The target was a bacterial cytoplasmic protein, or possibly one domain of it. Its site was formed largely by loops, with contributions from helices and strands, and combined aromatic and aliphatic side chains with acidic groups and accessible backbone.

Target sequence: MDCIEAHKYSFANKTMLKHEKKCGCFYCCKIFSPNEIEDWCEDEPDWTAICPYCGIDSVIGESIGYPLTKESLEKMHKEWF

Starting sequence of the 88-residue minibinder: SIYLVRGFREELAQLDALANELQSLIKERGVEDEAILEYLAGVIELIEYLKELEGEPLSDAELEHYIMQIVSAKRSIRRMMKKIREAQ

In silico complex, binder last:
Amino acid sequence: MDCIEAHKYSFANKTMLKHEKKCGCFYCCKIFSPNEIEDWCEDEPDWTAICPYCGIDSVIGESIGYPLTKESLEKMHKEWF
Amino acid sequence: SIYLVRGFREELAQLDALANELQSLIKERGVEDEAILEYLAGVIELIEYLKELEGEPLSDAELEHYIMQIVSAKRSIRRMMKKIREAQ
């Protein structure tokens, strides 16, 4: 999975993120636990995570098939931001 | 597809309007939050780039990619404006 394909996992992802141990933000490039997420936007049929550190809707889970590393998140940041 | 080209143009126009609205709100309220200012600067650069592409033949995959960027940017700007208005 490349960083273009990974983007779709940043939307309507509350159900998926509930099953993750780690997630990461590709705007601020921080890696954290999904239980730190306090804010969600409604995106029928689910909700989209808001990064608790930067407030951008750019959170992806560990299990989607894109690496959760600072380097990988920075590459994704460059593509989408 | 003509539907994706139209969608792209509509979404870009909406983003441009929201960016202008956020800029005006920042000026009106004297916002100095560096994270907000930096994010808006990036959105303005994105808008300038995408406006240059409007006249070019873009694939459906490219149009979908840009529309996704625009949709996310609109959400972030709306959230920032809400945050600024509620802090007052």

The binder initially rested Y39, on helix 2, against target Y27, I56 and F81. On helix 3, binder H65, M68 and Q69 gathered around target W80, binder R75 paired with target D43 and D57, and binder R79 lay against target I50. All structures, and all judgements of whether binding rose, fell or held, were computed rather than measured. Each step edited the best design so far, termed the baseline.

The first step, S76T, replaced a helix 3 serine that only grazed target I56 and D57. With it installed, the design was predicted to be a superior binder, and it became the baseline. The threonine hydrogen-bonded to target D57, perhaps because its branched side chain held the hydroxyl in a suitable orientation.

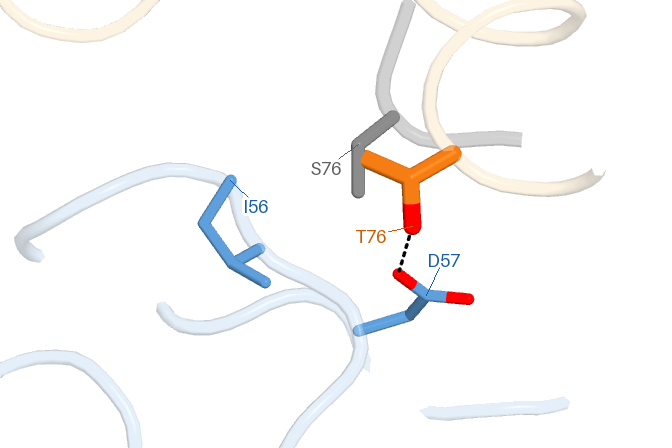
S76T beside target I56 and D57, with the old side chain in gray, the new one in orange and target residues in blue. Here and below, any dashes link polar atoms that lie close in one sampled model; the text goes by what most predictions agree on, which may be fewer bonds.

Y39L exchanged the helix 2 tyrosine lying against target Y27, I56 and F81. The variant was expected to bind far less avidly than the baseline. It could not be placed reliably on the target, suggesting that this hydrophobic patch needed the reach or flat surface of the ring.

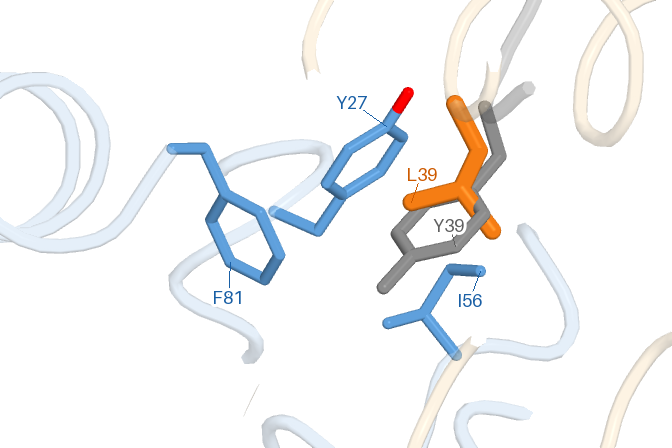
Y39L with target Y27, I56 and F81.

A35N altered a helix 2 alanine in marginal contact with target C54. In predicted binding it outperformed the baseline, and it was carried forward with S76T. The asparagine lay against target C54 and hydrogen-bonded to its backbone, a gain that apparently outweighed the loss of the salt bridge between binder R75 and target D57.

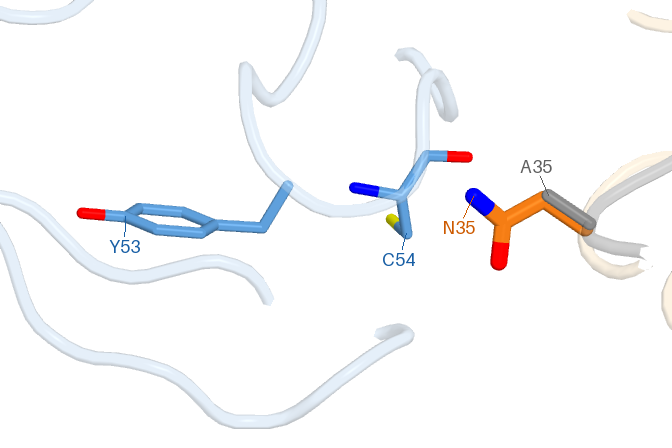
A35N with target Y53 and C54.

E38K reversed the charge of a helix 2 glutamate that brushed target Y27. With lysine installed, the design was modelled as an equivalent binder, and the baseline stood. The lysine was just as peripheral, which probably explained the indifference to charge.

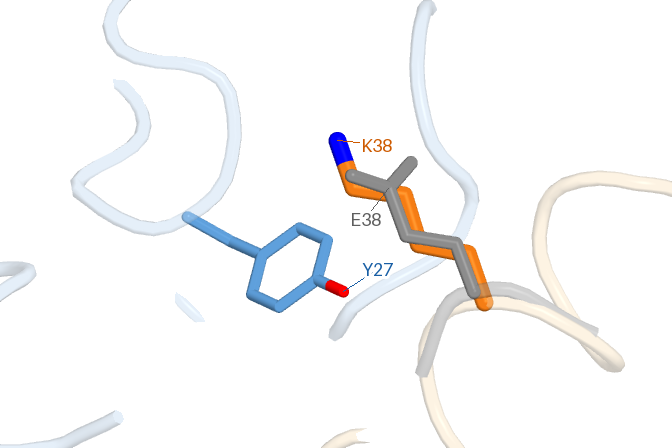
E38K with target Y27.

N35F put an aromatic ring in place of the asparagine bonded to the backbone of target C54. The variant was predicted to bind much less avidly than the baseline. Phenylalanine met target Y27 and C54, but its side chain could not supply the hydrogen bond, and the added nonpolar contact seemed a poor substitute.

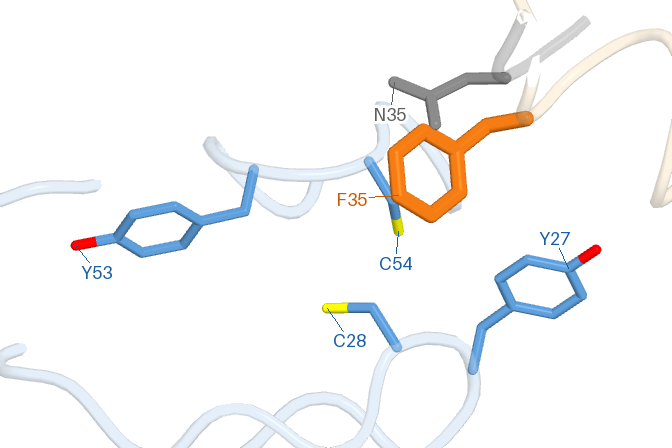
N35F with target Y27, C28, Y53 and C54.

M68L changed the helix 3 methionine seated against target H7 and W80. Its computed binding matched the baseline, and methionine was retained. Leucine kept both contacts, suggesting that either aliphatic shape fitted. Binder N35 gained a hydrogen bond to the backbone of target Y53, and binder R75 regained target D57, without evident benefit.

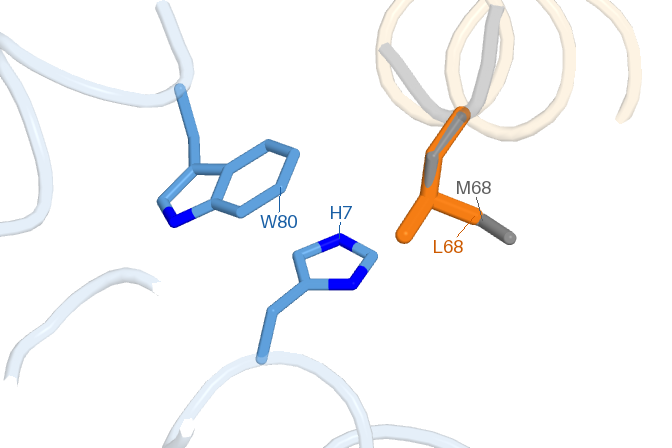
M68L with target H7 and W80.

N35E substituted an acid for the amide that bonded to the backbone of target C54. With glutamate installed, the design was predicted to be a far inferior binder. Contact with that cysteine persisted without the hydrogen bond, plausibly because a carboxylate, unlike an amide, cannot donate one to a backbone carbonyl.

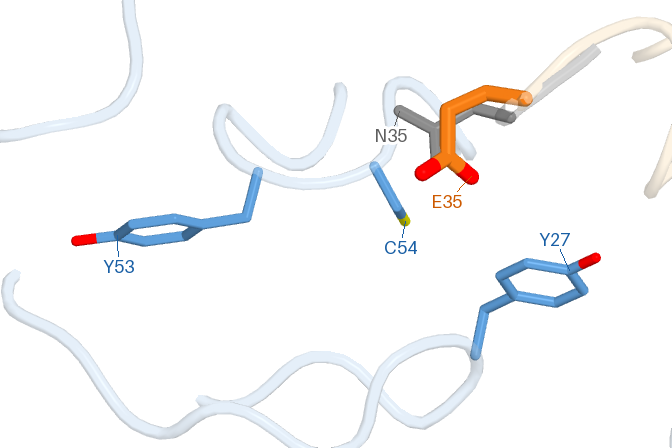
N35E with target Y27, Y53 and C54.

N35L replaced the same asparagine, the partner of target C54, with a nonpolar residue of similar size. The variant was expected to bind less avidly than the baseline. Leucine touched the cysteine but made no hydrogen bond, again implicating the amide. Although binder R75 recovered target D57, binder S72 lost its hydrogen bond to target H7, and binder R79 its contact with target C41.

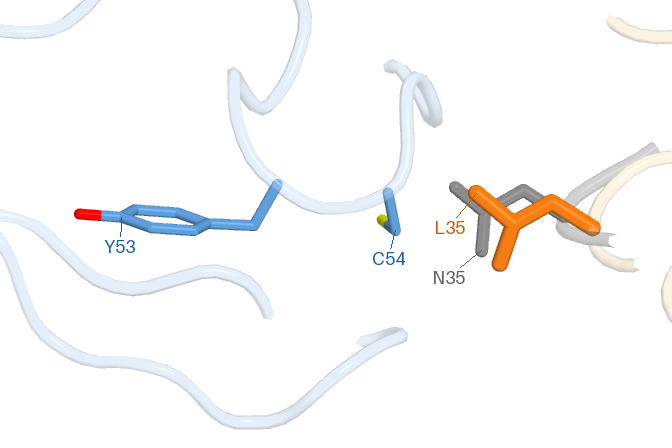
N35L with target Y53 and C54.

E38R placed a long basic side chain where glutamate skimmed target Y27. Predicted binding was level with the baseline, and the edit was not kept. Arginine scarcely engaged the tyrosine either, and the return of the salt bridge from binder R75 to target D57 appeared to count for little.

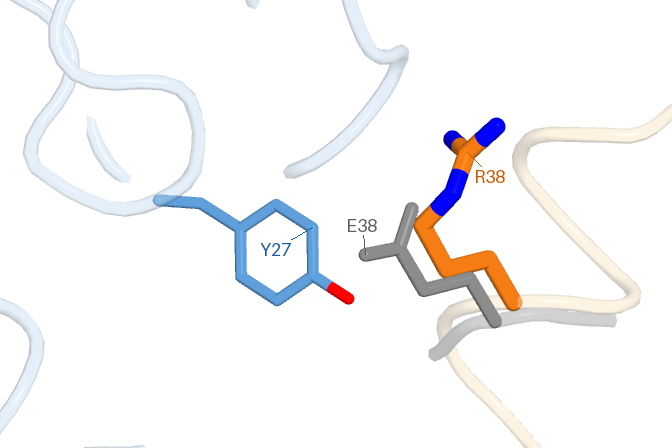
E38R with target Y27.

M80L edited a helix 3 methionine that made only glancing contact with target I56. With leucine installed, the design was computed to be an equivalent binder, leaving the baseline unchanged. Leucine grazed target G55 instead, consistent with a position at the rim of the interface. Binder N35 again added a hydrogen bond to the backbone of target Y53, to no apparent advantage.

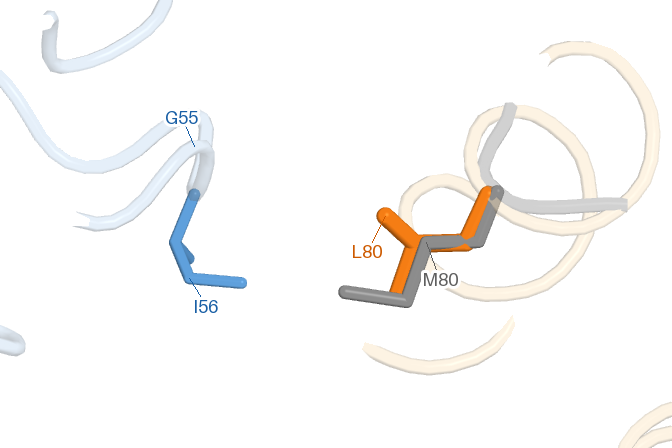
M80L with target G55 and I56.

R75K exchanged the helix 3 arginine that, in this baseline, lay against target F11 and formed a salt bridge with target D43. The variant was expected to bind about as well as the baseline and was not adopted. Lysine preserved only the salt bridge, suggesting that charge pairing mattered more than contact with the ring.

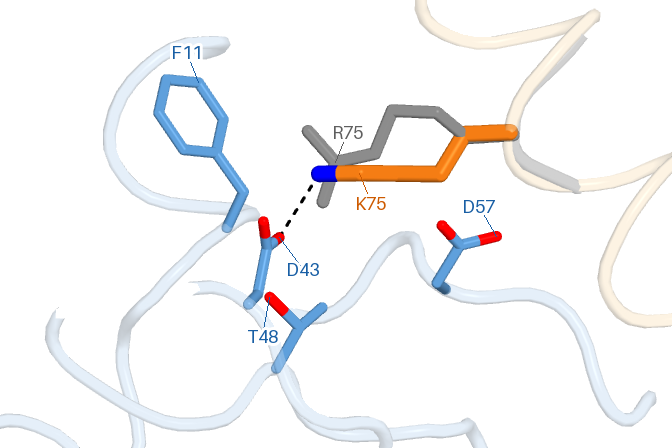
R75K with target F11, D43, T48 and D57.

T76F introduced a bulky ring in place of the threonine hydrogen-bonded to target D57. In predicted binding it fell far short of the baseline. Phenylalanine rested on target I56 without that bond. Binder R75 regained target D57, but binder N35, S72 and R79 lost their polar links to target C54, H7 and D57, respectively. Such scattered losses suggested that the ring disturbed the seating of both helices.

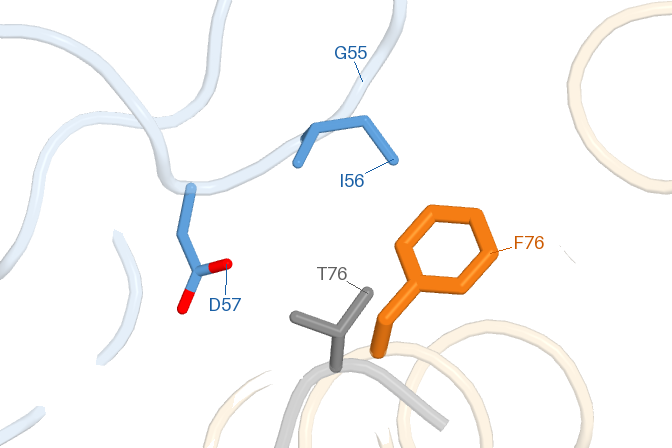
T76F with target G55, I56 and D57.

T76Y replaced the same threonine, bonded to target D57, with a ring bearing its own hydroxyl. With tyrosine installed, the design was modelled as a greatly inferior binder. The side chain pressed against target D57 and F81 without a hydrogen bond, probably because its hydroxyl lay too far from the helix to serve as that of threonine had.

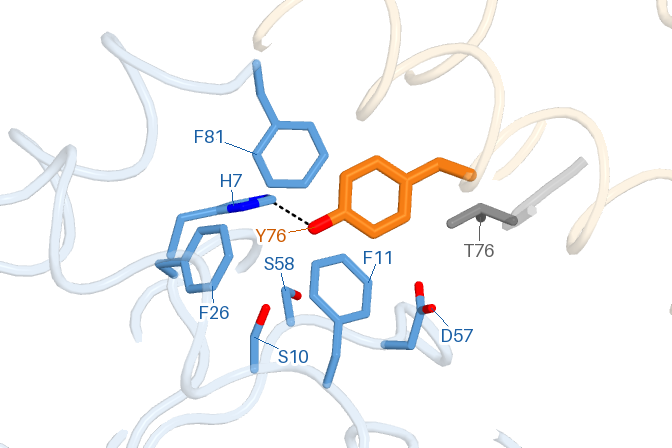
T76Y with target H7, F11, D57, F81 and neighbouring residues.

R75I put a branched hydrocarbon in place of the arginine contacting target F11 and D43. The variant was predicted to bind far less avidly than the baseline. No dependable bound arrangement emerged, so its contacts could not be assessed, but the loss of a positive partner for the target's aspartate was a likely cause.

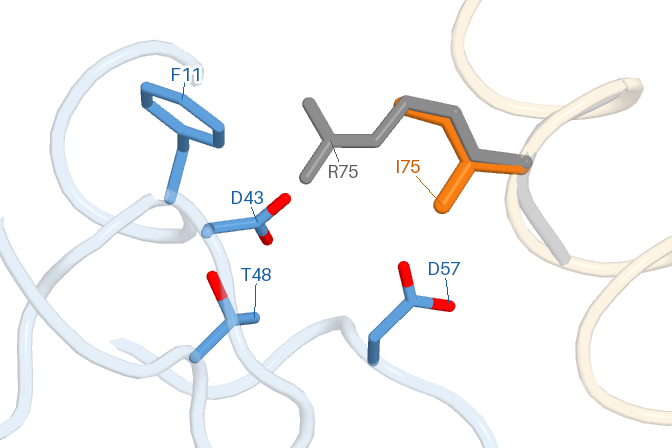
R75I laid onto the earlier design's pose, with target F11, D43, T48 and D57.

R75N made the same neighbour of target F11 and D43 short, polar and neutral. Its computed binding underperformed the baseline. Asparagine formed no persistent contact with the target, which, together with the lysine and isoleucine results, implied a need for reach and positive charge.

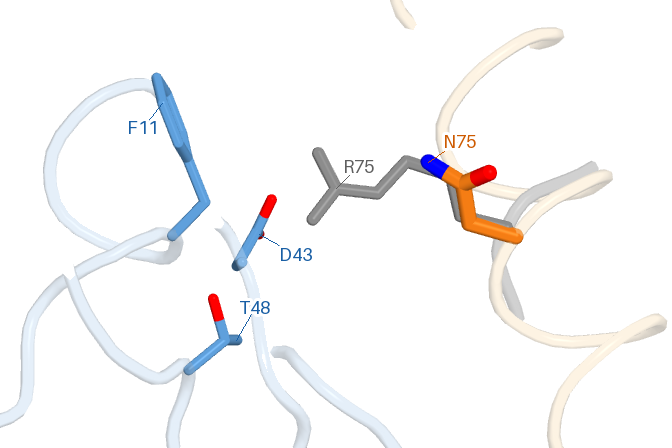
R75N with target F11, D43 and T48.

H65K changed a helix 3 histidine that lay against target E79 and W80 and hydrogen-bonded to the former. With lysine installed, the design was predicted to be a superior binder, and the edit joined S76T and A35N in the baseline. Lysine kept both neighbours while forming a salt bridge with target E79 and a hydrogen bond to its backbone. A flexible, reliably charged side chain probably suited this acid better, although binder R75 also recovered its salt bridge to target D57.

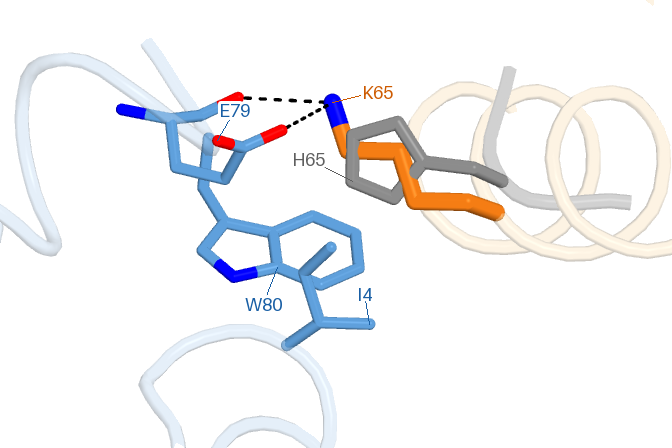
H65K with target I4, E79 and W80.

E38R was then applied to the new baseline, in which the glutamate still only brushed target Y27. The variant was expected to bind about as avidly as the baseline and was set aside. Arginine again made minimal contact, so the position seemed to have remained peripheral.

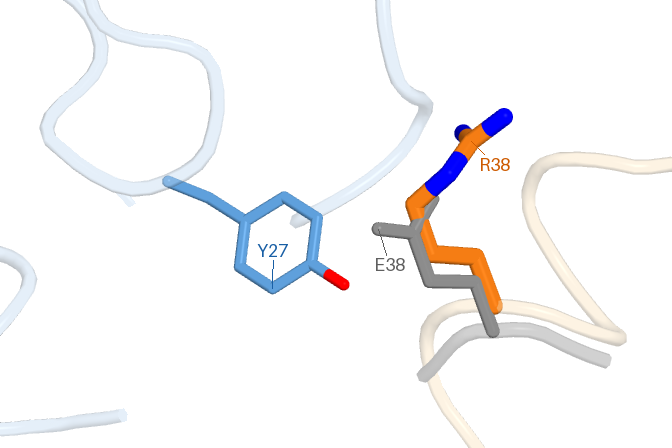
E38R with target Y27.

M68Y placed an aromatic side chain where methionine met target H7 and W80. In predicted binding it trailed the baseline by a wide margin. Tyrosine retained only the tryptophan contact. Since leucine had been tolerated earlier, the likely difficulty was fitting a larger, rigid ring against both target residues.

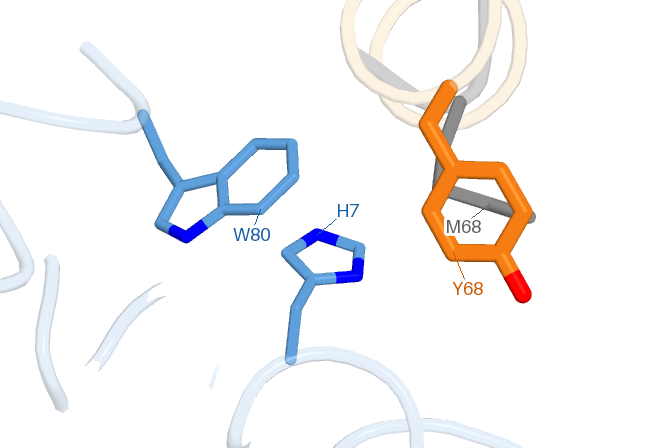
M68Y with target H7 and W80.

E38H substituted histidine for the glutamate at the edge of target Y27. With it installed, the design was computed to be an equivalent binder, and glutamate stayed. Histidine did hydrogen-bond to the tyrosine, and the contacts did not explain why this brought no gain.

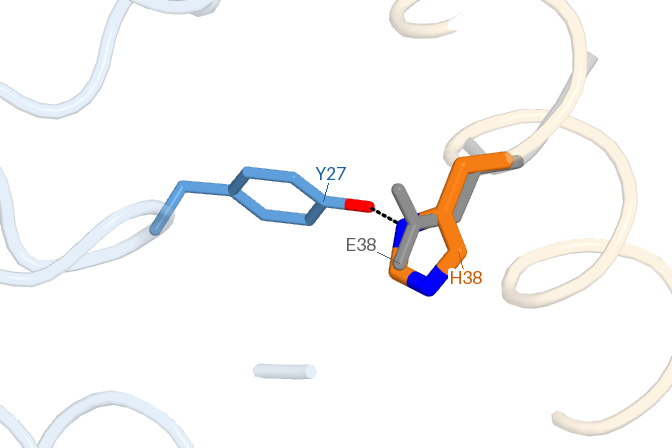
E38H with target Y27.

The best design overall carried A35N, H65K and S76T. It was predicted to bind far better than the starting design, and its interface was modelled with confidence.

Final sequence: SIYLVRGFREELAQLDALANELQSLIKERGVEDENILEYLAGVIELIEYLKELEGEPLSDAELEKYIMQIVSAKRTIRRMMKKIREAQ

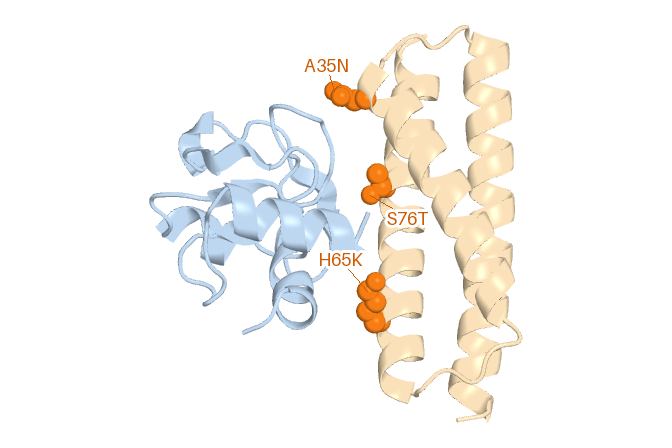
The final complex, with the target in pale blue, the binder in pale orange and the side chains that differ from the start as orange spheres.

Taken together, the predictions favoured a binder that combined fitted hydrophobic contacts with well-placed polar groups. On helix 2, they favoured asparagine at position 35, bonding to the backbone of target C54, and tyrosine at 39, covering target Y27, I56 and F81. On helix 3, they favoured lysine at 65 for target E79, methionine or leucine at 68 for target H7 and W80, arginine or lysine at 75 for target D43, and threonine at 76 for target D57. Binder Q69, S72 and R79 supplied further polar links, including those to target W80, H7 and D57, respectively, but were never varied. Binder positions 38 and 80 accepted the edits tried without benefit. The changes to avoid, according to the predictions, were aromatic rings at binder positions 68 and 76, loss of the amide at 35, leucine at 39, and a neutral side chain at 75.